Mutating a minibinder against a Sphingomonadales DUF4440 protein

The target is a DUF4440 domain-containing protein from Sphingomonadales, and the sequence used here may be just one domain of it.

Target sequence: MDQFIARIETLEHQLMRAWMVRDRKAMRGLLSRDFIFHLAGGKGAILDRPSWLDAASGRFKLEAYRFGDVYARQLGRTAVFVAPIALEMKMGPLEWTGEFRLTDVWQKGRVRRSWNLVERVLARPESDEDMPAAIRDLQLWR

The starting design is a 73-residue minibinder: MELSKIEQIAKEKRERFLERWGLSDDDIASVKVEVDDDGNVFVDIKAKGSTAVYNLTADEAAEVIAERRASRR

Folding the sequences together gives this model.
Amino acid sequence: MDQFIARIETLEHQLMRAWMVRDRKAMRGLLSRDFIFHLAGGKGAILDRPSWLDAASGRFKLEAYRFGDVYARQLGRTAVFVAPIALEMKMGPLEWTGEFRLTDVWQKGRVRRSWNLVERVLARPESDEDMPAAIRDLQLWR
Amino acid sequence: MELSKIEQIAKEKRERFLERWGLSDDDIASVKVEVDDDGNVFVDIKAKGSTAVYNLTADEAAEVIAERRASRR
């Protein structure tokens, strides 16, 4: 279990660092051909692989990121990674900082044994007052 | 005491990190300056189970690389 978590966390950092330096080839190598990016909440957004790569290697310059506490699990050839994440970005002269909950789904190839990212969901955390807060209060271990 | 350029950069990113997240020096487990094979330079800060990574400006990166080459002599 610890070796699995370390392996996925390494891949996560590889992808984020490739974004920081706008290395399109490195990012493409980590993404599956059918990769989909979701920005959840509000109006949302869905980007396919070429649209994400264009944005990440162009307009959206990642200056810093921070992962919080990591949860990861493996389901056969599928891996799920969940963490809070903070992003510091520049878009031209505009500086922007946002906090999200990241969910990533990786899949290991059957022929090549490399992991590729199939889905990424960035969701804004709820501050509150809604059903999601009530669900957190129902945790079984207190 | 004189700080090397690498130490100055690490201190600056550490201070930015602490201010941004409202943390204290006691919360930091490590600060590392890493250079990859392509010459990209990152500052990795670990604190309370979290990891933050900062990219350097081109000028800062060039100074880190130059200092590391000099120290390898």

The site on the target combines a helical surface bearing H13, R17, M20 and V21, a nearby loop with D23, and a strand running from K61 to F67. The binder's third strand pairs with that strand through backbone hydrogen bonds, its second strand lies against the helical surface, and its first helix reaches the target's R66, A86, E88 and E99.

Every structure and binding effect described here is computed, not measured. Each round mutates the parent, meaning the best design so far, and is judged against it. Mutations always refer to binder positions.

The binder's D44, on its second strand, forms a salt bridge with the target's R17. For binding, is D44R an upgrade or a downgrade?

Prediction: An upgrade, and D44R enters the parent. The new arginine sits close to the like-charged R17, while the binder's N55 gains packing against the target's E63. Trading a salt bridge for a possible repulsion would normally cost something, so the contacts do not readily explain this gain.

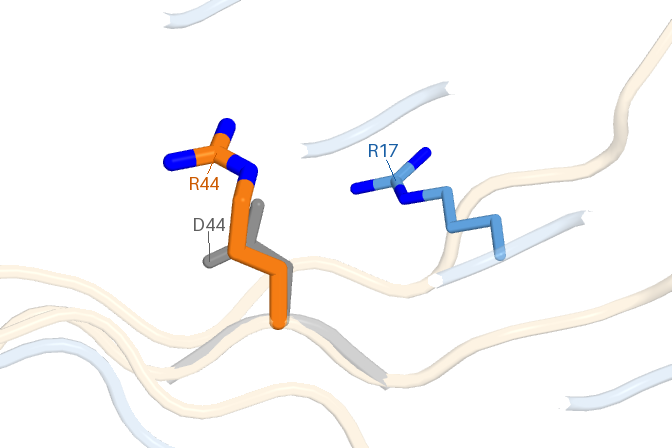
D44R is shown beside the target's R17, with the old side chain in gray, the new one in orange and target residues in blue. These views use one predicted model apiece and draw its polar contacts as dashes; the text goes by what most predictions agree on, which may be fewer bonds.

The binder's loop residue G49 only grazes the target's G68 and D69. Its V53, on the third strand, rests against the target's M20 and Y65 and pairs with the Y65 backbone. What is the expected binding outcome of G49A+V53I?

Prediction: Probably greatly diminished binding, so the parent stays. No reliable bound arrangement emerges. Alanine may restrict a turn that needs glycine's flexibility, or isoleucine may crowd the paired strands, but the two effects cannot be separated.

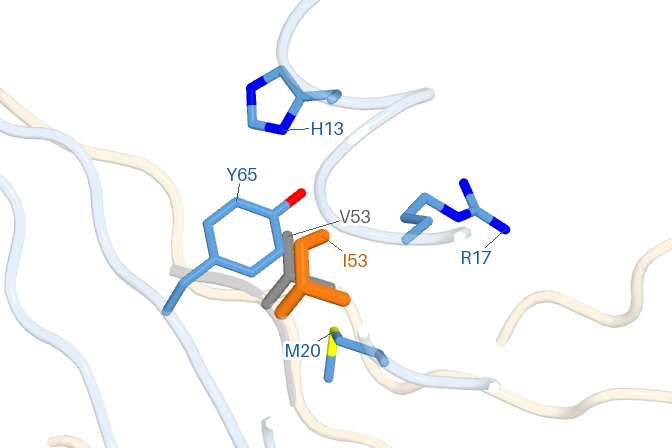
V53I is shown with the target's H13, R17, M20 and Y65.

F17, in the binder's first helix, leans on the target's R66. Compared with the parent, does F17Y have improved binding?

Prediction: No, binding declines, and the parent is kept. The tyrosine makes only glancing contact with R66. The binder's S50 loses its hydrogen bond to that arginine, although its G49 gains a backbone hydrogen bond with the target's D69. In this setting, the added hydroxyl may unsettle the packing around R66 without finding a partner.

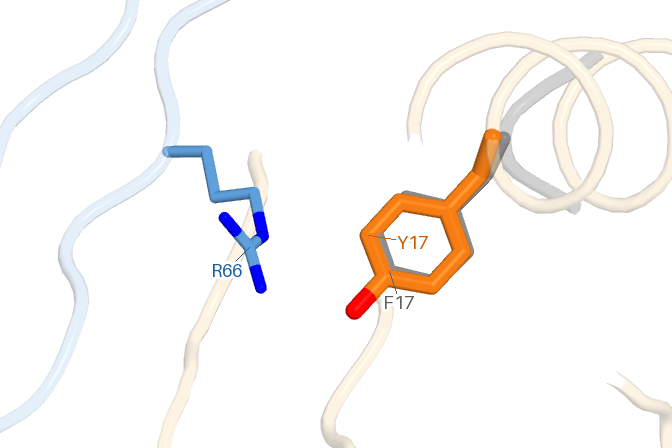
F17Y is shown with the target's R66.

E34, on the binder's first strand, makes a salt bridge with the target's R17. Would E34M hurt the binder's grip?

Prediction: Yes, it would weaken binding severely, and it is dropped. The model no longer places the binder with confidence. Methionine cannot balance a positive charge, which may matter especially now that the binder's R44 also lies near R17.

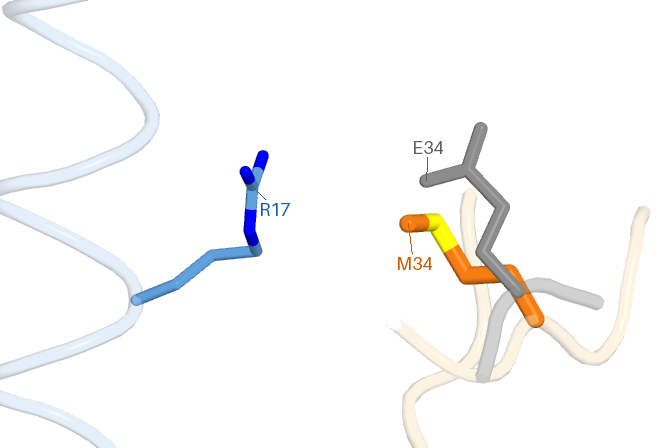
E34M is shown with the target's R17.

S50, on the binder's third strand, both touches and hydrogen-bonds to the target's R66. What would you expect S50A to do to binding strength, if anything?

Prediction: Probably weaken it sharply, leaving the parent in place. No dependable complex is modelled. Alanine lacks only serine's hydroxyl, which suggests that a small polar group helps organize this end of the strand.

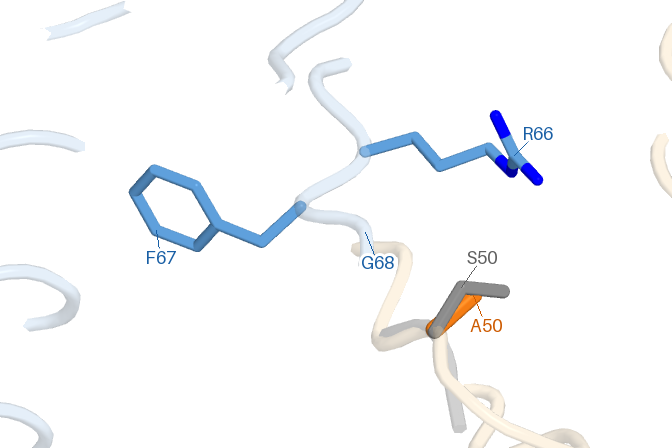
S50A is shown with the target's R66, F67 and G68.

The binder's T51 lies against the target's H13 and shares a backbone hydrogen bond with the target's F67. Is T51S an upgrade or a downgrade for binding?

Prediction: A large downgrade, so threonine stays. The binder's placement again becomes uncertain. Serine keeps the hydroxyl but gives up a methyl group, and with it perhaps both the packing on H13 and the preference for strand geometry that a branched side chain brings.

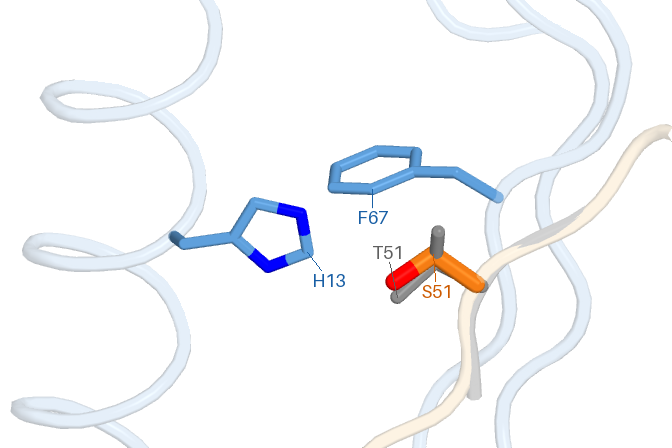
T51S is shown with the target's H13 and F67.

D38, in a binder loop, sits close to another negative charge, the target's D23. What binding outcome is expected from D38K?

Prediction: Probably improved binding, and D38K joins D44R in the parent. The lysine forms a salt bridge with D23. Replacing a repulsion with an attraction is the likely source of the gain.

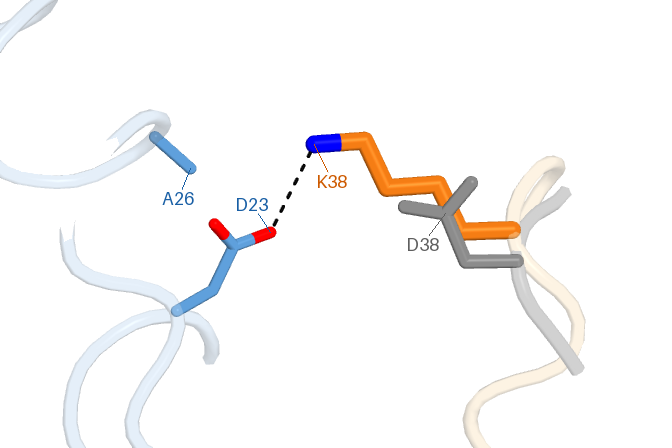
D38K is shown with the target's D23 and A26.

The binder's K38 now pairs with the target's D23. Does K38H improve on the parent's binding?

Prediction: No, binding declines, and lysine is retained. Histidine makes no lasting contact with the target. It is shorter and mostly uncharged at neutral pH, so the result supports the idea that this position benefits from a positive charge able to reach D23.

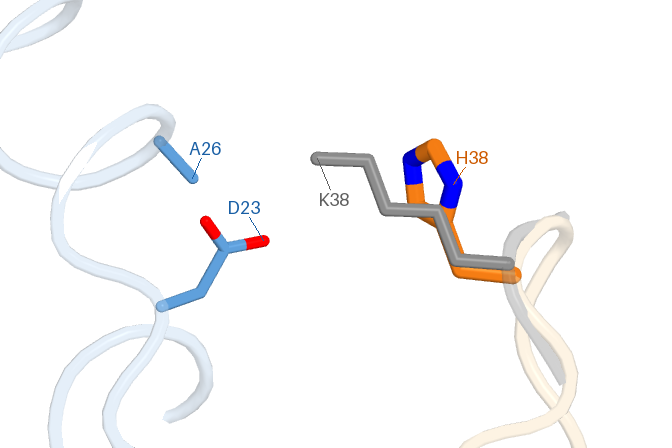
K38H is shown with the target's D23 and A26.

In the current parent, the binder's helix residue F17 and loop residue L23 each just brush the target's R66. Would F17Y+L23P hurt the binder's hold on the target?

Prediction: No, it would improve it, and both mutations are carried forward. Y17 now hydrogen-bonds to R66, while P23 has no steady target contact. The binder's D25 gains a salt bridge with R66, and its G49 gains a backbone hydrogen bond with the target's D69. Its S50 loses the hydrogen bond to R66, so that bond is apparently dispensable here.

Proline may reshape the loop so that D25 and Y17 can both engage the arginine, which would fit the poorer prediction for F17Y alone. However, L23P is not tested by itself and the parent has since acquired D38K, so the credit stays with the pair.

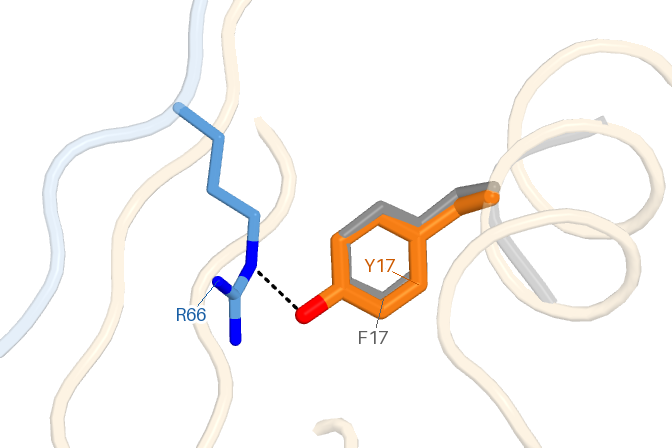
F17Y is shown with the target's R66.

R20, in the binder's first helix, forms a salt bridge with the target's E99, while the binder's loop residue D37 has no regular contact with the target. What should R20K+D37A do to binding strength?

Prediction: Probably nothing, and the parent is unchanged. K20 rests against the target's T97 in place of the salt bridge, and A37 remains out of contact. The bridge may contribute little, although the two mutations could also offset each other.

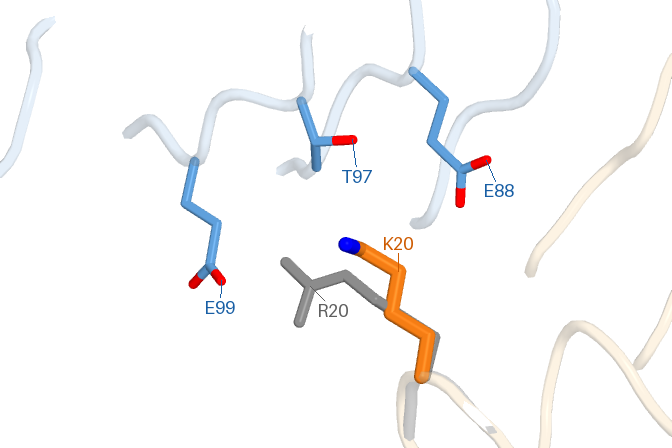
R20K is shown with the target's E88, T97 and E99.

The binder's N55, just past its third strand, touches the target's M20 and E63 and hydrogen-bonds to the backbone of each. Is N55M a binding upgrade or downgrade?

Prediction: A downgrade, so it is set aside. Methionine keeps the backbone pairing with E63 and lies against the target's M20 and V21, but cannot supply asparagine's side-chain hydrogen bond to M20. The binder's Y17 and D25 also lose their polar links to the target's R66. Hydrophobic contact seems a poor substitute for an amide that may hold the binder in position.

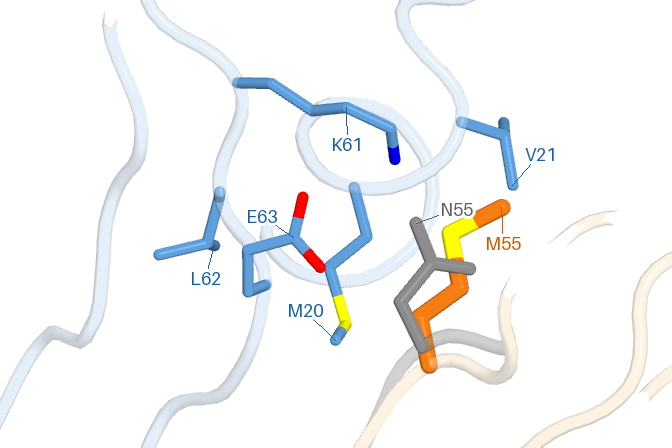
N55M is shown with the target's M20, V21, K61, L62 and E63.

The binder's own E63, in its second helix, makes no consistent contact with the target. What is the expected binding outcome of E63D?

Prediction: Probably unchanged binding, and the parent stands. Aspartate is likewise out of contact. Shortening a side chain away from the interface while keeping its charge presumably alters little that the target encounters.

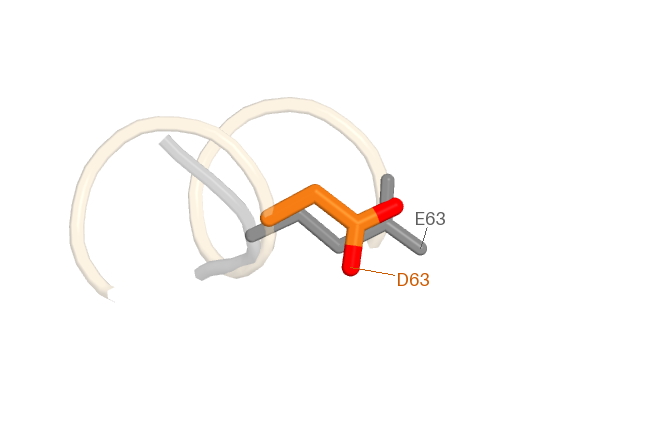
E63D is shown, with no target residue near enough to be drawn.

I28, in a binder loop, also has no persistent target contact. Does the I28V version bind better than the parent?

Prediction: No, binding is on a par, so isoleucine remains. Valine does not engage the target either, and the binder appears to tolerate this small loss of hydrophobic bulk.

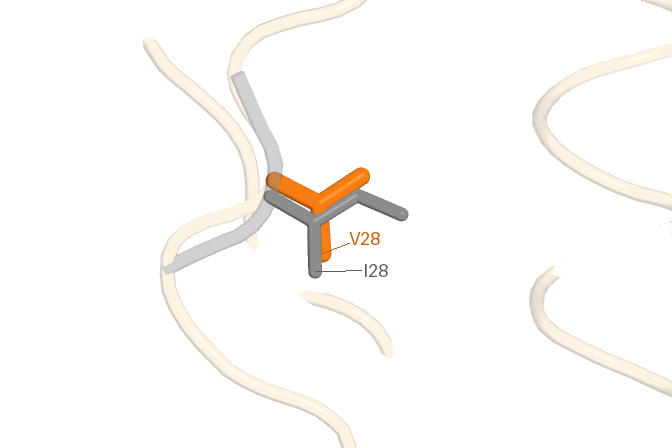
I28V is shown, with no target residue within drawing range.

The binder's S50 still sits against the target's R66, now without a hydrogen bond. Would S50M hurt the binder's grip?

Prediction: Yes, it would weaken binding greatly, and it is discarded. Methionine also touches R66, but the binder loses the links from Y17 and D25 to that arginine, along with the backbone bond from G49 to the target's D69. Bulk may disrupt this cluster, yet the smaller alanine is also predicted to do badly. The position seems to need both small size and polarity.

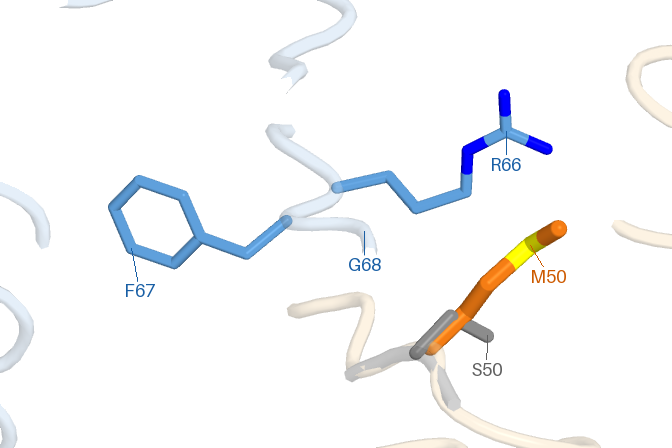
S50M is shown with the target's R66, F67 and G68.

A52, on the binder's third strand, nestles against the target's R66. How would you expect A52V to affect binding strength?

Prediction: It would probably weaken it, so alanine is kept. Valine still contacts R66, but the hydrogen bond from the binder's Y17 disappears. The extra methyl groups may nudge the arginine away from the tyrosine.

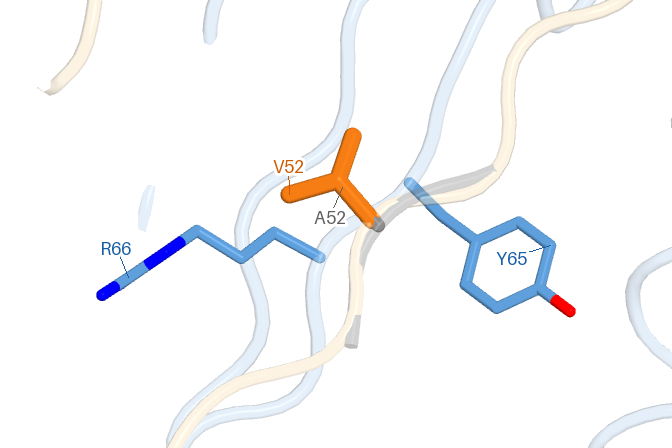
A52V is shown with the target's Y65 and R66.

The binder's V53 fits against the target's M20 and Y65 while pairing with the Y65 backbone. For binding, is V53H an upgrade or a downgrade?

Prediction: A large downgrade, and the parent is retained. Histidine keeps those contacts, reaches the target's H13 and R17, and adds a hydrogen bond to Y65. The binder's R44 is also no longer close to R17. These changes look helpful and do not explain the loss. A larger, polar ring may simply fit badly in a spot suited to valine, and crowding would also be consistent with G49A+V53I.

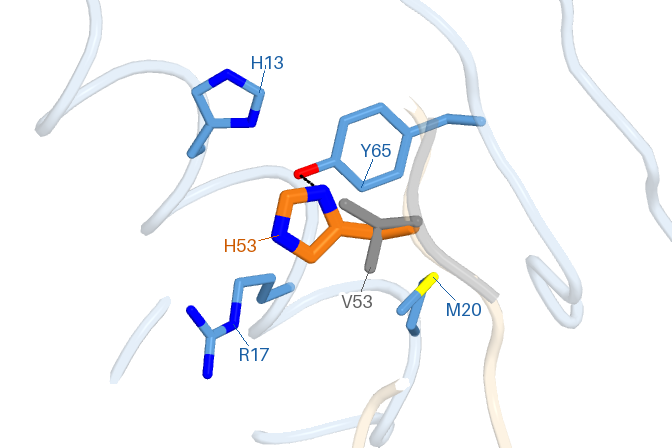
V53H is shown with the target's H13, R17, M20 and Y65.

The best design overall is F17Y+L23P+D38K+D44R. It is predicted to bind far better than the starting design, with a confidently modelled interface.

Final sequence: MELSKIEQIAKEKRERYLERWGPSDDDIASVKVEVDDKGNVFVRIKAKGSTAVYNLTADEAAEVIAERRASRR

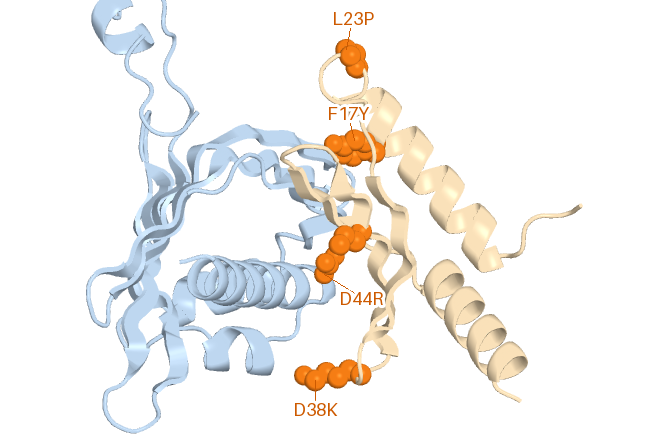
The final complex is shown with the target in pale blue, the binder in pale orange and the side chains that differ from the start as orange spheres.

For this target, the predictions favor a binder strand that pairs with the target's E63, Y65 and F67 and carries compact side chains. On the binder, that means a small polar serine at 50, a branched threonine at 51, alanine at 52, valine at 53 and an asparagine at 55 to hydrogen-bond to the target's M20 backbone. The binder's F42, W21 and Y54 supply aromatic packing throughout, though none is tested by mutation.

Around that strand, the predictions favor an acid at binder position 34 for the target's R17 and a lysine at 38 for the target's D23. The target's R66 is best served by the binder's Y17 and D25, with the tyrosine favored only in a design that also has P23. Arginine is preferred to aspartate at binder position 44 despite the neighboring positive charge, so charge matching alone is an incomplete guide.

The changes to avoid, according to the predictions, are adding bulk along the paired strand, removing the hydroxyl at 50 or the methyl at 51, replacing the amide at 55 with a hydrophobic group, and giving up the charges at 34 and 38. Conservative mutations at binder positions 28 and 63, away from the target, are expected to make little difference.